# Editing a helical minibinder against a hemerythrin-like protein

Our target is a hemerythrin-like domain-containing protein from Comamonadaceae: MPSFQPFAVQLIREDHEALATVLGALRNAVERVGRSGQAPDFDELRAMLFYLDEMPARMHHASESELLFPKIRERCPALHPVLDRLEAEHERCDCAVRELAHALTAWEVMGEVHRESFQLLLHAHGTLYLGHMEVEESYVLPVAADYLSPADWRELAEALAHQRNDTDPSMTQGHRALFARIKAHPSLQK

Our starting binder has 64 residues, forming two helices joined by a loop: SRALRRLRRRRKEALEDALEALREYFRANPDITPEDARLFAERFLARISDNFDFMERRREAAER

A model of the two together, with the target as the first chain:
Amino acid sequence: MPSFQPFAVQLIREDHEALATVLGALRNAVERVGRSGQAPDFDELRAMLFYLDEMPARMHHASESELLFPKIRERCPALHPVLDRLEAEHERCDCAVRELAHALTAWEVMGEVHRESFQLLLHAHGTLYLGHMEVEESYVLPVAADYLSPADWRELAEALAHQRNDTDPSMTQGHRALFARIKAHPSLQK
Amino acid sequence: SRALRRLRRRRKEALEDALEALREYFRANPDITPEDARLFAERFLARISDNFDFMERRREAAER
Repeated sequence: MPSFQPFAVQLIREDHEALATVLGALRNAVERVGRSGQAPDFDELRAMLFYLDEMPARMHHASESELLFPKIRERCPALHPVLDRLEAEHERCDCAVRELAHALTAWEVMGEVHRESFQLLLHAHGTLYLGHMEVEESYVLPVAADYLSPADWRELAEALAHQRNDTDPSMTQGHRALFARIKAHPSLQK
Repeated sequence: SRALRRLRRRRKEALEDALEALREYFRANPDITPEDARLFAERFLARISDNFDFMERRREAAER
């Protein structure tokens, strides 16, 4: 009897790895400006922020709030306070990305004096979101493994896969192409 | 004002640069369907416009 748990968990972990990769690319790109003195490619930074705005809000957070968390709430009332906190953090993360987008525009339009403000906001958002994903991977998912049935895992895996495929209207092939370009970005190379 | 004119000029430049970047993406990624390309472009350009709208409103309030 095949288990769908490893597949469902892998889809969620892949989302987290992608988000961490883009956050790292942004941090490295800003650090390169500080070392080199050369203005960054603002179009690429804007595209990275667009990914962070679209991926969590439209795909990853929706998959958690609409698919994963409801199944856990049905099975494990003890996790309700943690899940409530994580959903509140989704809202804080969305607001933080919008603040970053405004700060990037200020940096581009008003000059290098605004680079440090962008960098500070990026560090704060990165700390918040990496910590958020850590609670999900190190606490929520292991507890879910104890409480969700094989049928729960199969239903979740099928829904997560559908949401990420071309037939899901909330997901577009453009975001996959954008991530592939970000992953190859020079800011991720030594 | 000069500050608002500078913001509007930069907005125009940012949208033009975004259009060039989008053409490059779609050329390099022919597997993207025309419908997905259009939706992606609409969201991207709208995000740029929203950010400049915010900055322009903030500057207008500061000049009062």

The site is mostly helical and draws on three stretches of the target, D41 to E54, A101 to M110 and D168 to R181, each mixing charged and nonpolar side chains. Every structure and outcome here is a prediction, with no measured affinity behind it.

We compare each variant with the parent sequence, meaning the best design so far. Residues belong to the binder unless I say they are the target's.

## A18K

The starting binder has no reliable pose, so we cannot say what A18, in helix 1, touches. Variant A18K behaves as a poorer binder in the prediction. It has no reliable pose either, leaving the loss unexplained.

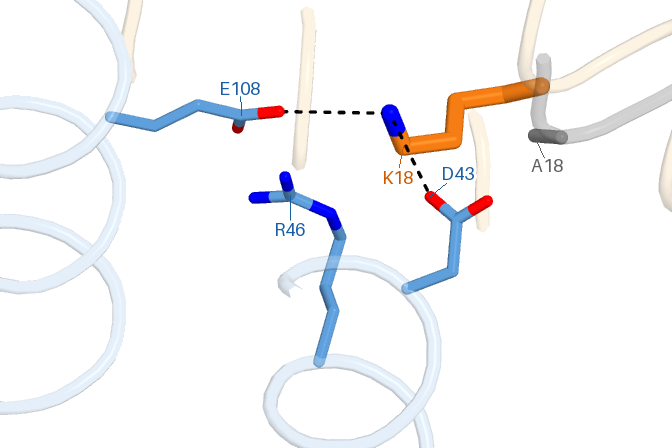
A18K near target D43, R46 and E108, with the old side chain gray, the new one orange and target residues blue. Throughout, dashed lines are the polar contacts of just the one model drawn; a bond that most other predictions lack is treated as absent in the text.

## F52A

In helix 2, we remove the ring of F52, whose partners are likewise unknown. With F52A, the modelled association seems to deteriorate. Losing nonpolar surface may be the cost, though we have no contacts to confirm it.

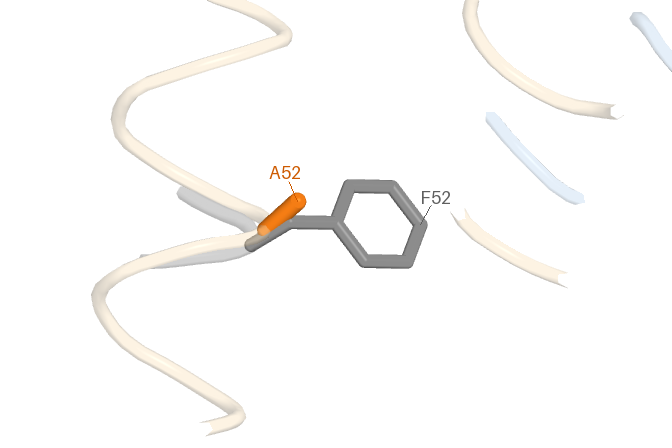
F52A, with the old binder laid onto the new pose and no target residue close enough to draw.

## D36K and R43E

Next we reverse two charges in helix 2, again without known partners. When D36K and R43E enter the parent sequence, predicted binding declines. The pose stays uncertain, and we cannot separate the two effects.

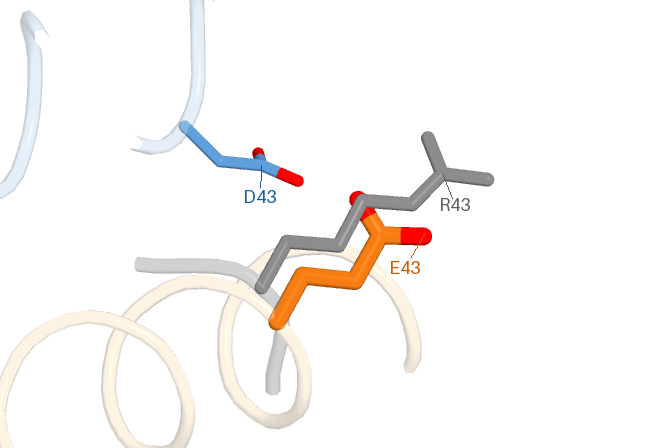
R43E near target D43, with the old binder laid onto the new pose.

## R10I and A14L

Here R10 and A14 in helix 1, neither with assigned contacts, become bulky and nonpolar. The prediction for R10I with A14L is likely a poorer binder than the parent sequence. No dependable pose emerges to tell us why.

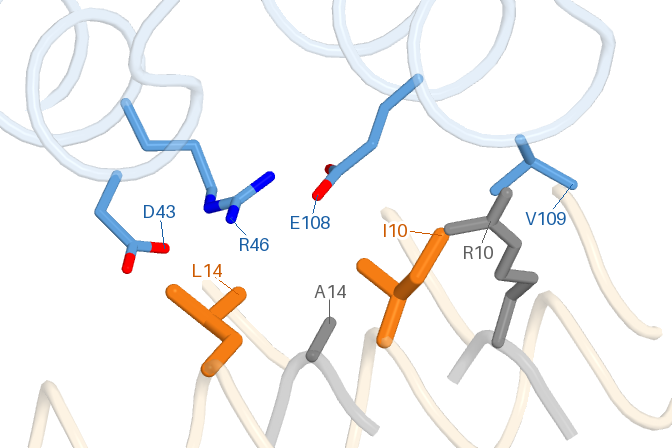
R10I and A14L near target D43, R46, E108 and V109.

## T33S and N51V

We trim T33 in the loop and make N51 in helix 2 nonpolar, still with no contacts to consult. For this variant, computed binding is diminished. Valine suits helices only modestly, but with the pose unresolved, the cause stays open.

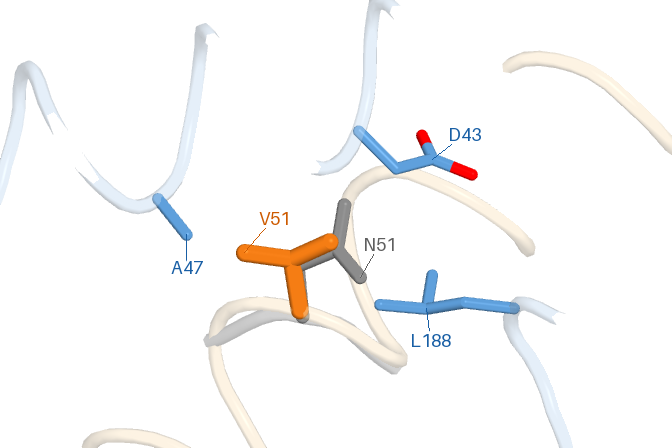
N51V near target D43, A47 and L188, with the old binder laid onto the new pose.

## R43A

Now R43, its partners still unknown, is edited alone. For R43A, the direction of predicted binding is downward. We again have no trustworthy pose, but the single edit suggests that this arginine contributes something.

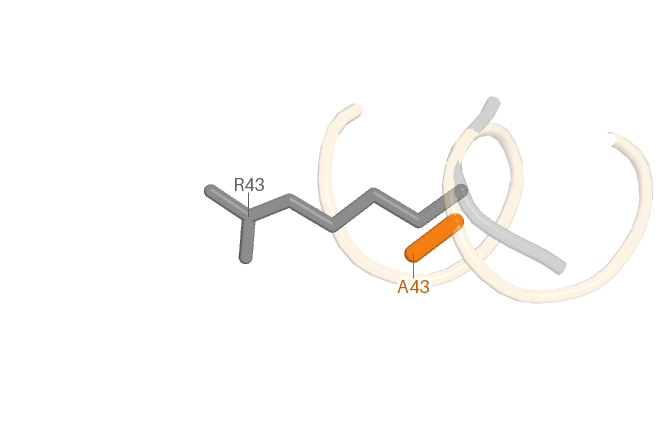
R43A, with the old binder laid onto the new pose and no target residue within drawing range.

## D17R and F44Y

This pair reverses the charge of D17 in helix 1 and adds a hydroxyl to F44 in helix 2, neither yet placed on the target. The variant behaves as a greatly improved binder in the prediction and becomes the parent sequence.

Now we have a pose to read. R17 lies against target D43 and forms salt bridges with target D43 and E108, despite the positive target R46 nearby. Y44 rests on target F50. An aspartate would plausibly be repelled by those acids where arginine is attracted, although we cannot divide the credit between the edits.

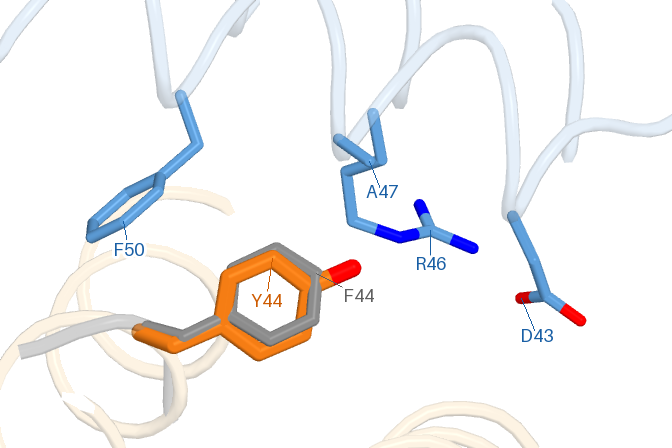
F44Y near target D43, R46, A47 and F50.

## F40N

F40, in helix 2, sits against target F50, G174 and H175. With F40N, the modelled association seems to deteriorate sharply.

The asparagine only grazes target G174 and H175. Meanwhile, Y25 loses its packing against target L178 and its hydrogen bonds to the backbone of target G174 and L178. I infer that the ring fills a space that a small polar group cannot, and helps seat its neighbours too.

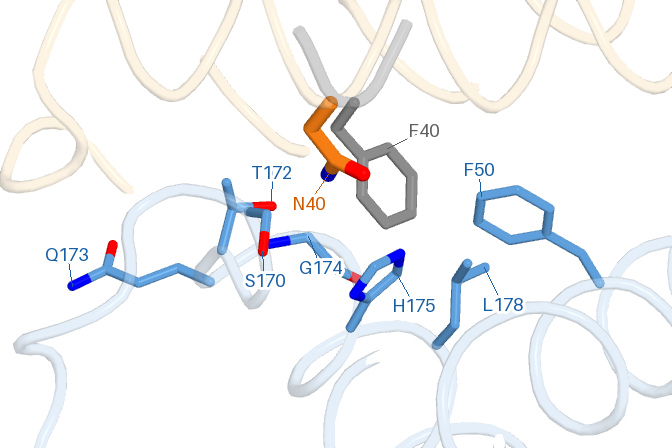
F40N near target F50, G174, H175 and L178.

## D36M and R43W

D36 touches target P169. R43 lies on target F50, forms salt bridges with target E54 and D168, and hydrogen-bonds to target S170. When D36M and R43W are introduced, predicted binding declines steeply.

The binder no longer has a reliable pose. Tryptophan cannot replace those salt bridges, which is one likely reason, though the methionine may also contribute.

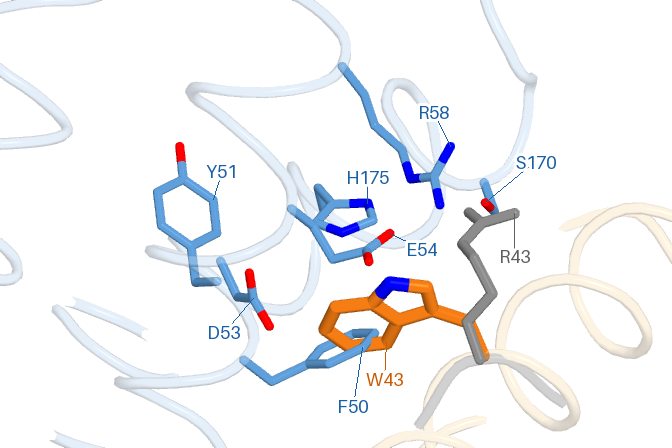
R43W laid onto the earlier pose, near target F50, E54, R58 and S170.

## A21D

A21, in helix 1, makes no steady contact with the target. The prediction for A21D is likely a better binder, and we carry it forward.

D21 forms a salt bridge with target R181. R17 trades target E108 for target D41 and E44 and escapes the like charge of target R46. R6 gains packing against target V109, while Y25 loses its hydrogen bond to target G174. The added charge pairing probably outweighs the losses.

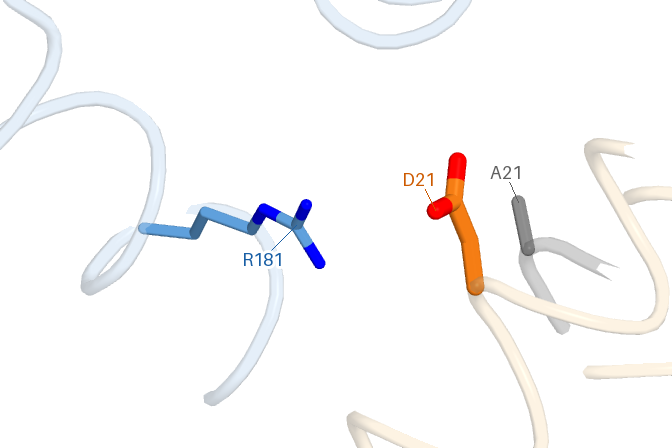
A21D beside target R181.

## A14N and I32N

A14 brushes target D43 and R46, and I32, in the loop, rests against target Q173. With both changed to asparagine, computed binding is greatly diminished.

No dependable pose remains. Asparagine favors helices less than alanine and offers less nonpolar surface than isoleucine, so either edit could be responsible.

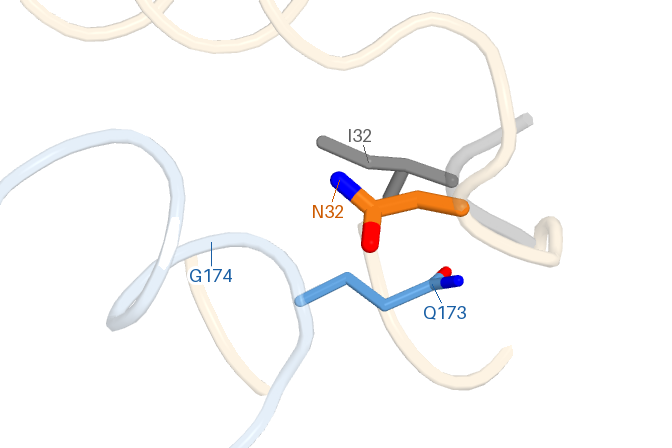
I32N laid onto the earlier pose, near target Q173 and G174.

## R6S and I32L

R6, in helix 1, lies against target V109 and hydrogen-bonds to its backbone, while I32 meets target Q173. For R6S with I32L, predicted binding moves strongly downward.

Leucine still reaches target Q173, but serine holds no steady contact. R17 also loses its bridges to target D41 and E44, and N51 its hydrogen bond to target T105. Losing arginine's reach seems the likelier cause, though this pair does not isolate it.

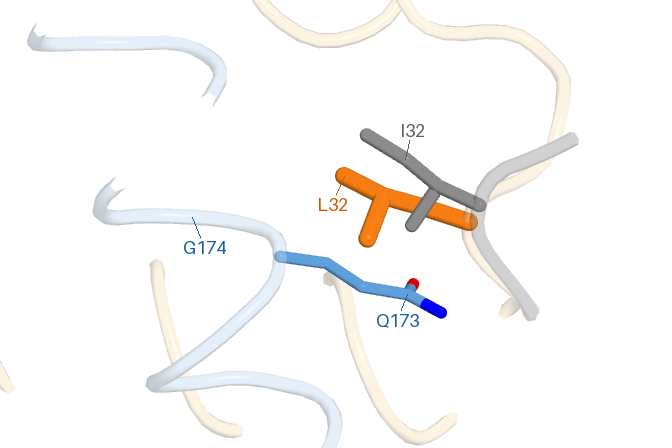
I32L near target Q173 and G174.

## D36T and N51Q

D36 now just skims target Q173, while N51 touches target A101 and hydrogen-bonds to target T105. The variant with D36T and N51Q behaves as a compromised binder in the prediction.

T36 meets target S170 and Q173. Q51 keeps target A101 but moves its hydrogen bond to target R46. These contacts look reasonable and do not explain the decline.

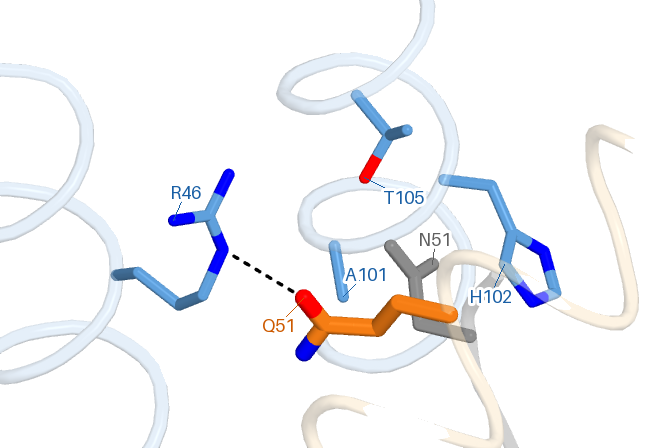
N51Q near target R46, A101, H102 and T105.

## L7K and A14I

In helix 1, L7 leans on target V109, and A14 lightly touches target D43 and R46. With L7K and A14I, the modelled association seems to weaken.

The binder adopts a different pose, in which K7 has no steady partner and I14 grazes target H102. Lysine may suit the target's valine poorly, or added bulk at position 14 may displace the helix.

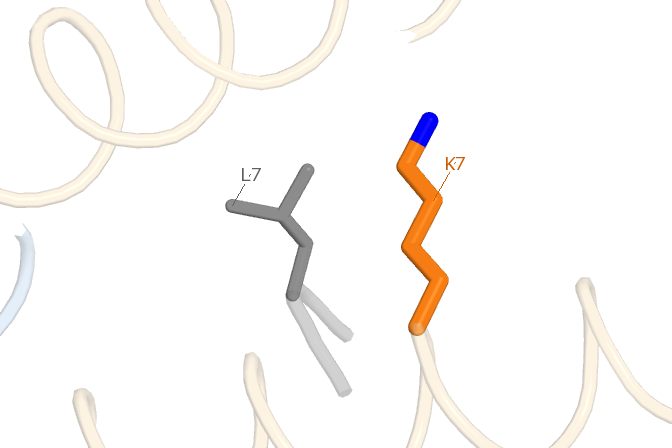
L7K, with the old binder laid onto the new pose and no target residue near enough to show.

## A14R and Y44V

A14 sits at the edge of target D43 and R46, and Y44 covers target A47 and F50. When A14R and Y44V enter the parent sequence, predicted binding falls sharply.

The pose becomes uncertain. Valine probably cannot cover what the ring does, and arginine might crowd or repel target R46.

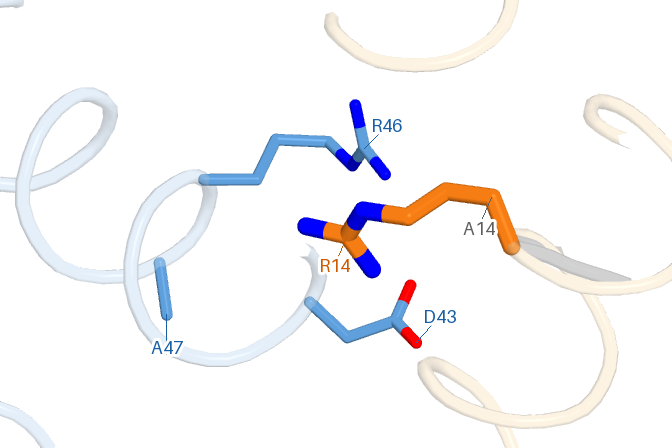
A14R laid onto the earlier pose, near target D43, R46 and A47.

## D36N and Y44F

Here we neutralize D36, which skims target Q173, and remove the hydroxyl from Y44, which lies on target A47 and F50. The prediction is likely a poorer binder than the parent sequence.

F44 keeps both partners, and N36 touches target P169 and S170 and hydrogen-bonds to target Q173. However, R6 loses its packing against target V109, and R17 swaps target D41 and E44 for target E108, near the positive target R46. These distant changes may outweigh the local gains.

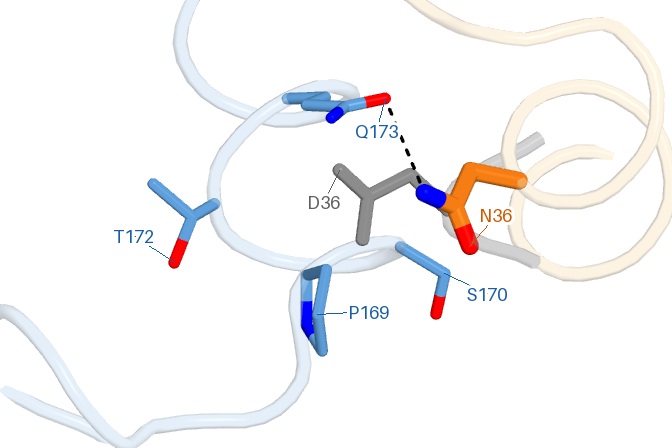
D36N near target P169, S170, T172 and Q173.

## D21S and R43K

D21 pairs with target R181, while R43 currently lies against the like-charged target R58. For the variant with D21S and R43K, computed binding is greatly diminished.

K43 bridges to target E54 and touches target F50 and M171, but S21 only brushes target D43. The pose shifts, and R6 and R17 both lose contacts. Losing the bridge to target R181 is a plausible cause, consistent with A21D, although lysine may share the blame.

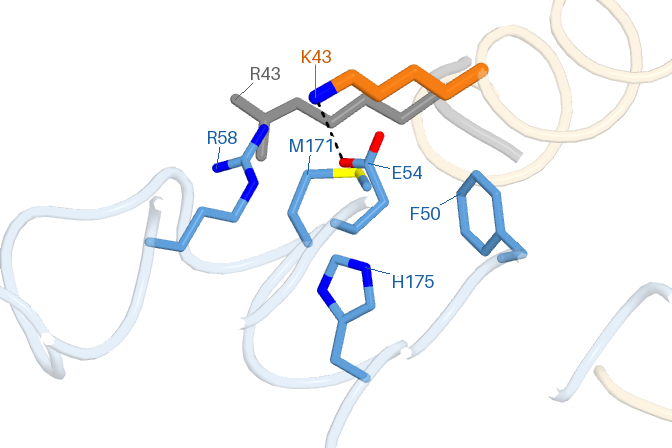
R43K near target F50, E54, R58 and M171.

## L19A and R59I

L19, in helix 1, has no steady target contact, and R59, in helix 2, scarcely reaches target M110. For L19A with R59I, the direction of predicted binding is upward, and we keep both edits.

I59 settles against target M110, while A19 still has no partner. R10 loses its packing against target V109, and N51 its hydrogen bond to target T105. Matching isoleucine to a nonpolar methionine is the likely benefit, but I cannot exclude a contribution from L19A.

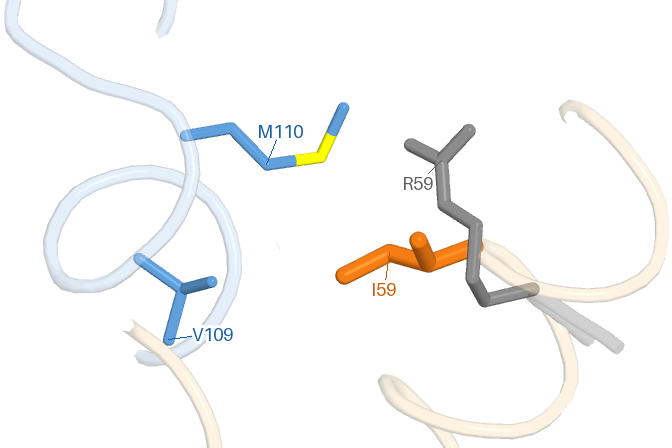
R59I near target V109 and M110.

## What this target wants

The best design, predicted to bind far better than the start, carries D17R, L19A, A21D, F44Y and R59I: SRALRRLRRRRKEALERAAEDLREYFRANPDITPEDARLFAERYLARISDNFDFMERRIEAAER

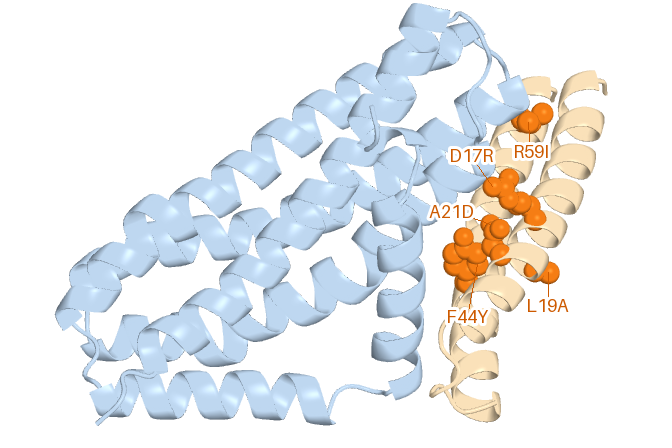
The final complex, with the target pale blue, the binder pale orange and side chains that differ from the start as orange spheres.

Along helix 1, the predictions favor complementary charges. In the final model, R17 meets target D41, D43 and E44, R10 meets target D43 and E108, and D21 and E24 pair with target R181. R6 and L7 hold target V109.

Along helix 2, they favor aromatic rings at positions 40 and 44 against target F50, flanked by R43 and R47, which bridge to target E54. Farther along, the nonpolar F52, M55 and I59 cover target T105, A106 and M110. Single edits support D21, F40, R43 and F52, while the other assignments rest on paired edits or modelled contacts.

The predictions disfavor removing the rings or disrupting the charge pairs. Every replacement of A14, I32 or D36 also fares worse, though always alongside another edit. Finally, extra local contacts can accompany weaker predicted binding, so judge each edit by what happens across the whole interface.